Design review of a minibinder against a lytic transglycosylase

Target sequence: MARLLLSVVPGLLSSSRAQAGTQVEEPLSHAVRSALSAAVAAAAPPEPLLGTQQEQQAYAQWLATSSQRLARYKNHPTERQEFLQTLWYEARRAGLPLSLVLGVVQVESAFRKFAVSSAGARGYMQVMPFWARLIGDGDDSRLFHMQTNLRFGCVILRHYLDRERGDTFMALGRYNGSRGQSPYPQAVQTAQRGWLHPVD

Starting binder sequence: MSELVDAKAAAADGGDGVIRAVRERVARNIRDDPEKRELFERLLPRADVTEIDDGVLRLTIDADDEEDAEALAELLAEAER

Modelled complex:
Amino acid sequence: MARLLLSVVPGLLSSSRAQAGTQVEEPLSHAVRSALSAAVAAAAPPEPLLGTQQEQQAYAQWLATSSQRLARYKNHPTERQEFLQTLWYEARRAGLPLSLVLGVVQVESAFRKFAVSSAGARGYMQVMPFWARLIGDGDDSRLFHMQTNLRFGCVILRHYLDRERGDTFMALGRYNGSRGQSPYPQAVQTAQRGWLHPVD
Amino acid sequence: MSELVDAKAAAADGGDGVIRAVRERVARNIRDDPEKRELFERLLPRADVTEIDDGVLRLTIDADDEEDAEALAELLAEAER
Repeated sequence: MARLLLSVVPGLLSSSRAQAGTQVEEPLSHAVRSALSAAVAAAAPPEPLLGTQQEQQAYAQWLATSSQRLARYKNHPTERQEFLQTLWYEARRAGLPLSLVLGVVQVESAFRKFAVSSAGARGYMQVMPFWARLIGDGDDSRLFHMQTNLRFGCVILRHYLDRERGDTFMALGRYNGSRGQSPYPQAVQTAQRGWLHPVD
Repeated sequence: MSELVDAKAAAADGGDGVIRAVRERVARNIRDDPEKRELFERLLPRADVTEIDDGVLRLTIDADDEEDAEALAELLAEAER
């Protein structure tokens, strides 16, 4: 995951030197790259495909509760509904807890669609543009599109969870580029607690 | 040119130090593009700074639409060069 690294090299020893951990693009095996590319390539609209009445009720309850909680970040009810519907779809599609994804969005962008970090991370889940090259079609402007951003972010987070064998703390570190350090995973897990809901 | 010389001082001064360091880097390294410079100065007051790692700070700027966000992303990428 993208981050602004203000790591300091002492003095004027290397004024042009990029800091370790800034913008580091990790290599992917061919098989992993192909799987992630397939996962982000789907064009399906973000409509929930709910089979049972129980699932429909759970979705409606989650949507109502989450919309109330989201109101402090997004004033317009239609905007909240569109965001939450898309997040439900993409989080579930990636096999991620809804509250975890909401926690990541809260920490990464405060639910701002057009957030840009000084390192170039974009949108709700602060996706770095190199992901568009690695697993997408190379057009990083699409990372400002809500569904595209959430899909990439969820696919990437799922990938890191798999690499860490389900260890959320370590996976979140990979997501933001600080593997093993506590500030980011703690911030996400704190935010996640505010989004907990029985449907998780 | 050392765009990172002030980064340790910026981290010690918290969020205001990070904002100052990025502003100075943009001023020194951006190509002559007054439209992008005006955009940056308009949006910079809305920046958030968070600590994402021990001693690593993230600055995030919130744009109003996709066009401004893309221009901002280009401006910041140019400043990194």

All structures, and all judgments of whether a mutation strengthened, weakened or preserved binding, were computed rather than measured.

1. The first design changed Asp65 to Ser in a binder loop, where the aspartate had grazed target Phe114. The mutation was predicted to neither help nor hurt binding. The binder shifted on the target, but serine made the same glancing contact, suggesting that the charge mattered little here. The starting sequence remained the parent.

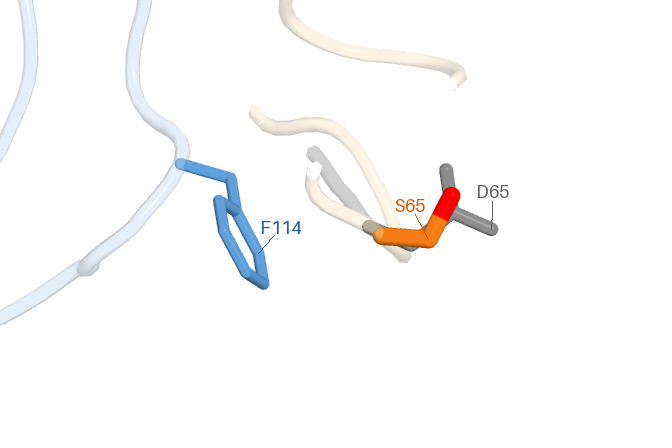
Asp65 to Ser beside target Phe114, with the old side chain in gray, the new one in orange and the target's residues in blue. Only one of the repeated predictions is pictured each time, with dashes for its possible hydrogen bonds; the description keeps to bonds found in a majority of the models.

2. Glu3 to Ser was combined with Ala69 to Glu. Loop residue Glu3 had no steady target contact, while Ala69 in helix 4 sat against target Phe114 and Phe144. Predicted binding was greatly weakened relative to the parent, and both mutations were dropped. The binder could not be placed reliably on the target. A larger, charged side chain plausibly clashed with the aromatic rings, although neither mutation was tested alone.

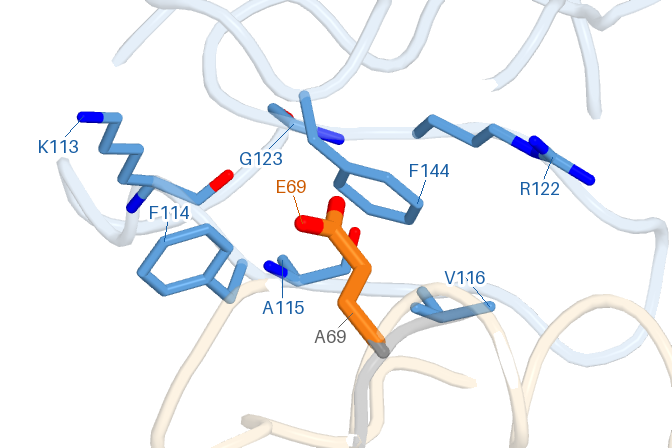
Ala69 to Glu, laid onto the parent's pose, with target Phe114, Val116 and Phe144.

3. Asp53 to Gly was paired with Asp65 to Ser. Asp53 in strand 1 had rested on target Gln181, and Asp65 had brushed target Phe114. The binder ended up with better predicted binding and became the parent, carrying both mutations. In a shifted pose, Gly53 lightly touched target Gln181 and Pro183, Ser65 stayed beside target Phe114, and binder Asp54 gained a backbone hydrogen bond to Gln181. Since Ser65 alone had been neutral, glycine probably supplied the gain, perhaps by freeing the neighboring backbone to form that bond.

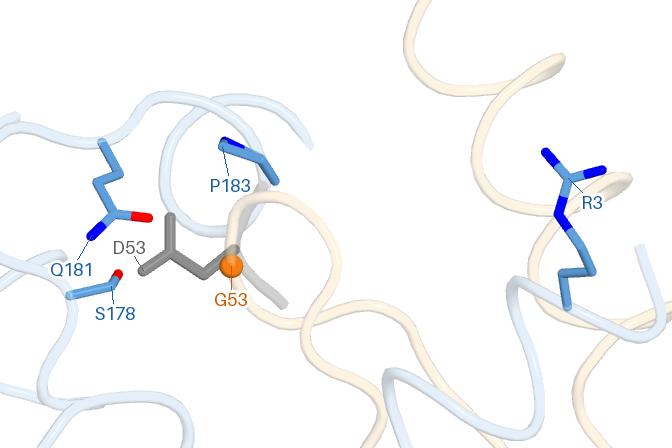
Asp53 to Gly near target Ser178, Gln181 and Pro183.

4. Leu76 to Thr replaced a helix 4 residue that had skimmed target Val116, Ser117 and Ser118. The design was a predicted regression from the parent and was set aside. Thr76 settled against target Ser118, binder Arg58 gained a hydrogen bond to the backbone of target Gly21, and binder Glu80 met target Ala119. These added contacts did not explain the loss. Threonine, being smaller, polar and beta-branched, may have supported the helix less well.

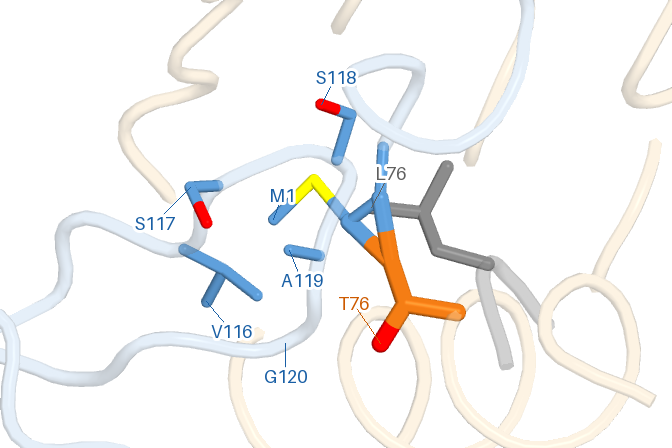
Leu76 to Thr opposite target Val116, Ser117, Ser118 and Ala119.

5. Arg25 to Leu altered a helix 2 position with no lasting target contact. With this mutation, the binder was expected to grip the target more loosely than the parent did, so arginine stayed. The pose moved, and Leu25 just reached target Ala2. The contacts offered no clear cause.

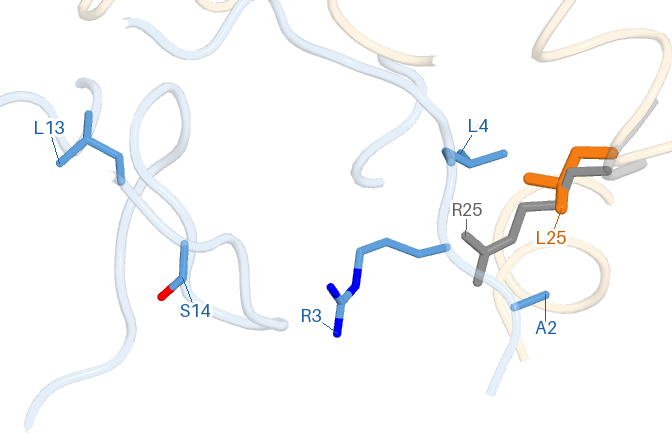
Arg25 to Leu near target Ala2, Arg3 and Leu4.

6. Gly53 to Pro changed the strand 1 residue lying lightly against target Gln181 and Pro183. Compared with the parent, it produced looser predicted binding, and glycine was kept. Proline pressed on target Pro183, but the binder moved and lost the backbone hydrogen bonds from its Ile52 to target Asn176 and its Asp54 to target Gln181. Proline's ring restricts the backbone, which fitted the idea that this position benefited from flexibility.

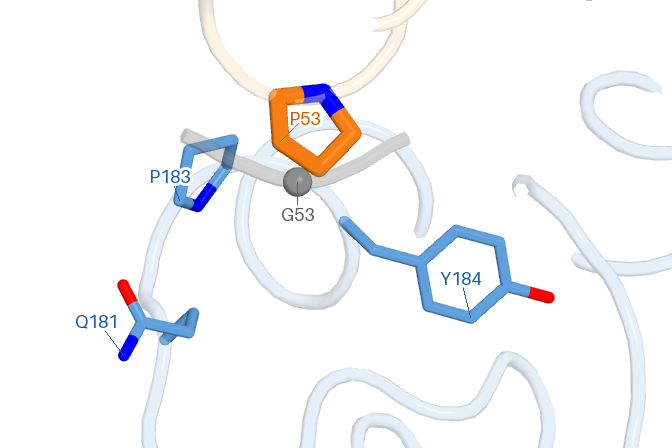
Gly53 to Pro with target Gln181, Pro183 and Tyr184.

7. Glu80 to Arg reversed a charge in helix 4, where glutamate had made only faint contact with target Ser118. The mutation helped computed binding and was carried forward. In an adjusted pose, Arg80 lay against target Ala119 and hydrogen-bonded to the target backbone at Ser118 and Ala119. The likely advantage was arginine's reach and its ability to donate hydrogen bonds to carbonyl oxygens, which a charged glutamate cannot do.

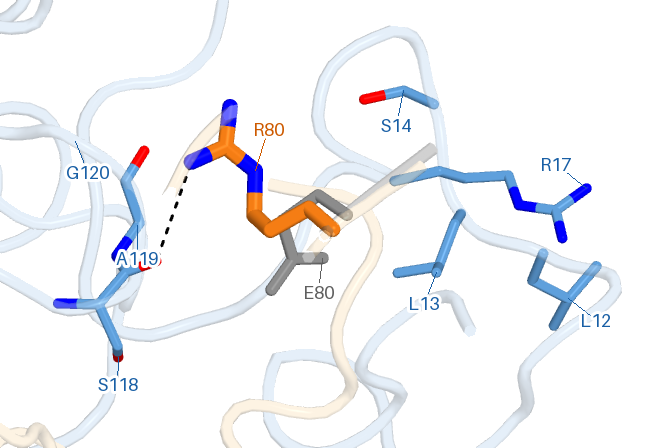
Glu80 to Arg beside target Ser118, Ala119 and Gly120.

8. Ser2 to Ala changed a loop residue near the binder's N-terminus that had no consistent partner on the target. Predicted binding was essentially unchanged, and the parent stood. Ala2 found no partner either. The pose shifted and binder Arg80 lost its hydrogen bond to target Ser118, apparently at little cost.

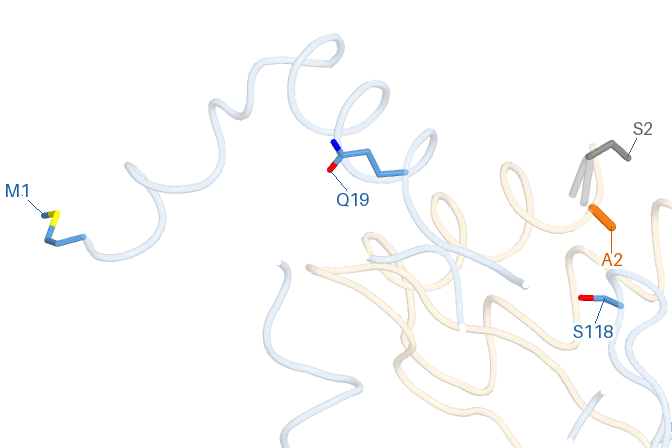
Ser2 to Ala with target Met1, Gln19 and Ser118.

9. Arg58 to His replaced a strand 2 residue that had formed a salt bridge with target Glu108 and leaned on target Ser117. The binder ended up with worse predicted binding, so Arg58 was retained. His58 instead met target Thr22. As the pose changed, binder Ile52 lost its contact with target Gly21 and its hydrogen bond to target Asn176, and binder Asp54 no longer rested on target Gln181. Histidine, shorter and mostly uncharged, probably could not maintain the anchor to Glu108.

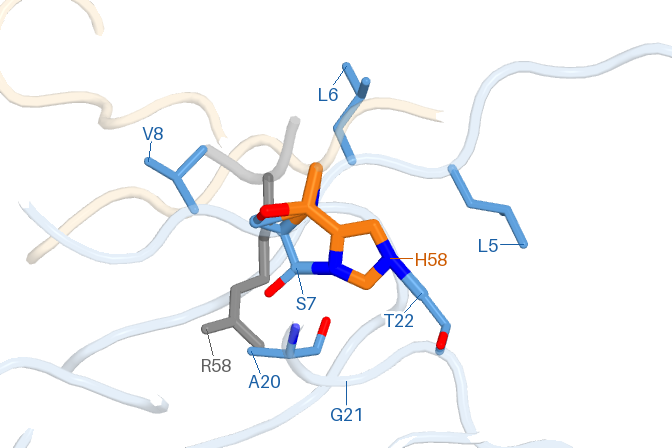
Arg58 to His near target Ala20, Gly21 and Thr22.

10. Leu76 to Phe enlarged the side chain that had skimmed target Val116, Ser117 and Ser118. The prediction showed no real change from the parent, and leucine stayed. Phenylalanine engaged that stretch more fully, but the binder shifted and its Leu72 came away from target Val116. One hydrophobic contact may simply have been traded for another.

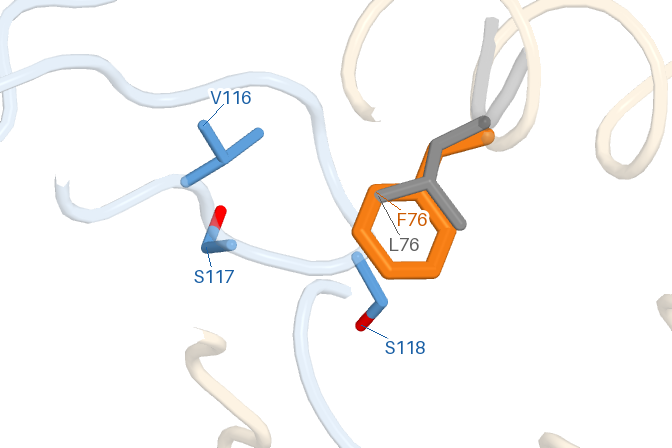
Leu76 to Phe opposite target Val116, Ser117 and Ser118.

11. Arg58 to Lys was made together with Leu76 to Val. The arginine had paired with target Glu108 and contacted target Ser117, while the leucine had grazed target Val116 through Ser118. The resulting binder was predicted to grip far more loosely than the parent and was discarded. Lys58 kept arginine's contacts and added a hydrogen bond to target Gln126, and Val76 sat against target Ser118 and Ala119. However, the pose shifted and binder Arg80 lost its hydrogen bonds to the target backbone. Beta-branched valine may have disturbed helix 4, as suspected for threonine, but the effects of the two mutations could not be separated.

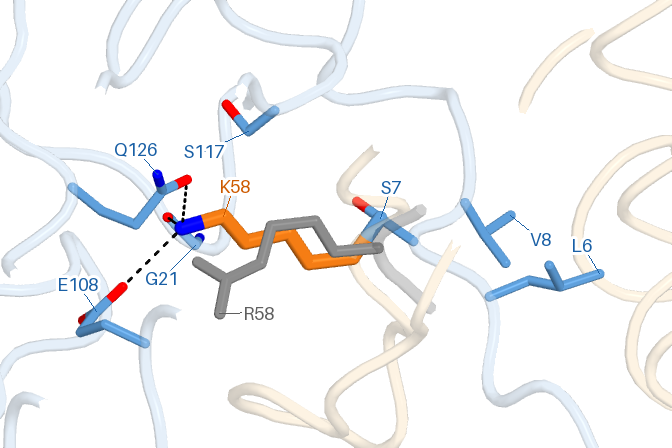
Arg58 to Lys with target Glu108, Ser117 and Gln126.

12. Asp48 to Arg reversed the charge of a strand 1 residue that had formed a salt bridge with target Arg112. It produced tighter modelled binding, and this design became the parent. In the new pose, Arg48 hydrogen-bonded to the backbone of target Ser109 and lay along Ser109 and Ala110, while binder Arg80 gave up its hydrogen bond to target Ala119. The longer side chain's contacts apparently outweighed the salt bridge, which can be worth little when exposed to water.

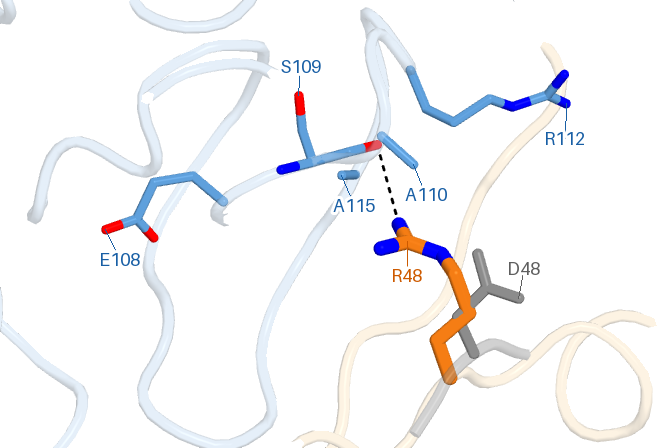
Asp48 to Arg beside target Ser109, Ala110 and Arg112.

13. Ser65 to Ala removed the hydroxyl from the loop residue bordering target Phe114. This neither helped nor hurt predicted binding, and serine was kept. Alanine touched Phe114 just as lightly, although the binder moved and its Glu66 lost contact with target Phe144. Similar results with aspartate, serine and alanine suggested a tolerant position.

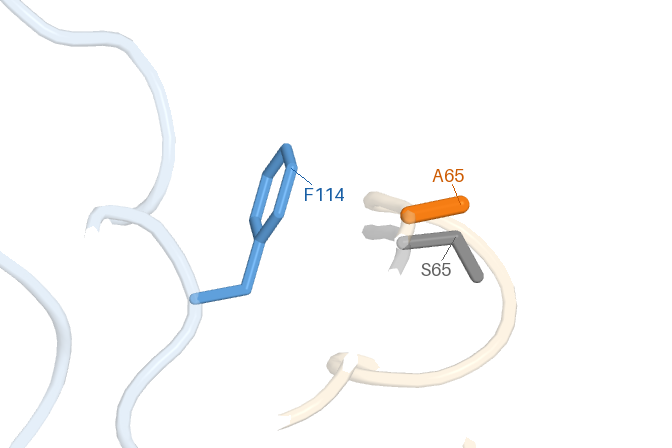
Ser65 to Ala beside target Phe114.

14. Glu66 to Leu changed a helix 4 residue that had lain across target Phe114 and Phe144. Computed binding was about level with the parent, which was retained. Leucine contacted the same rings in a shifted pose. Glutamate's methylene groups may already have provided the useful nonpolar contact.

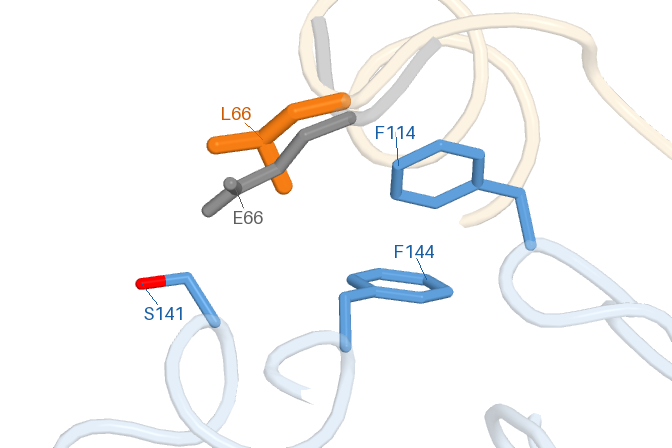
Glu66 to Leu with target Phe114, Ser141 and Phe144.

15. Leu59 to Tyr altered a strand 2 residue whose backbone had hydrogen-bonded to that of target Ser118. The binder ended up with far worse predicted binding, and the mutation was rejected. Tyr59 touched Ser118, but the backbone bond was gone, as was the bond from binder Arg80 to the same serine. Binder Arg48 also left target Ala110 and came close to the like charge of target Arg112. The bulky ring probably displaced the strand, with effects across the interface.

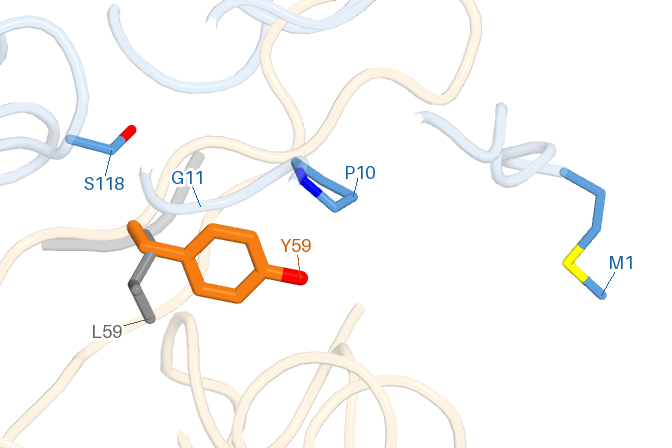
Leu59 to Tyr near target Pro10, Gly11 and Ser118.

16. Ala79 to Ile enlarged a helix 4 residue that had no persistent target contact. The binder was expected to grip about as tightly as the parent, so alanine stayed. Ile79 also remained clear of the target. As the pose shifted, binder Leu76 closed onto target Val116 and binder Glu66 left target Phe144, changes that may have offset each other.

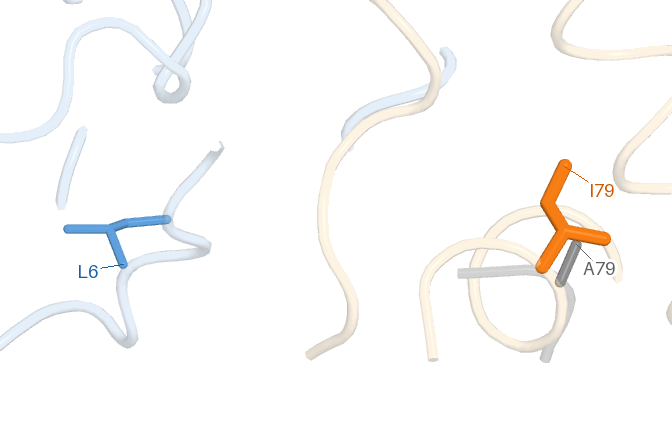
Ala79 to Ile with target Leu6.

The best design overall was design 12, which carried Asp48 to Arg, Asp53 to Gly, Asp65 to Ser and Glu80 to Arg. Its predicted binding was far better than that of the starting binder, and its interface was modelled with confidence.

Final binder sequence: MSELVDAKAAAADGGDGVIRAVRERVARNIRDDPEKRELFERLLPRARVTEIGDGVLRLTIDADSEEDAEALAELLAEARR

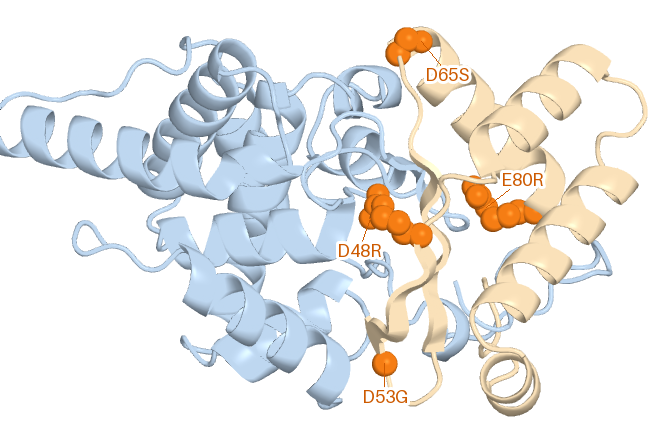
The whole final complex, with the target in pale blue, the binder in pale orange and the side chains that differ from the start as orange spheres.

The predictions favored a binder that paired a strand with the target backbone, joining binder Leu59, Ile61 and Ala63 to target Ser118, Val116 and Phe114, respectively. Leucine at position 59 preserved that pairing, and arginine at 58 anchored the strand to target Glu108. Alongside, binder Glu66, Ala69 and Glu70 covered the target patch around Phe114 and Phe144, and binder Leu72 met target Val116. Position 69 probably needed to stay small, whereas 66 accepted glutamate or leucine.

Around this core, the models preferred arginines at binder positions 48 and 80, where they reached the target backbone at Ser109 and Ser118. They also preferred glycine at 53, flanked by backbone hydrogen bonds to target Asn176 and Gln181, and a large hydrophobic residue such as leucine or phenylalanine at 76. The mutations tried at binder positions 2, 65 and 79 made little predicted difference.

The predictions argued against tyrosine at binder position 59, proline at 53, histidine at 58, threonine at 76 and, for unclear reasons, leucine at 25. Glutamate at 69, serine at 3, lysine at 58 and valine at 76 appeared only in strongly disfavored pairs, so their individual costs remained uncertain.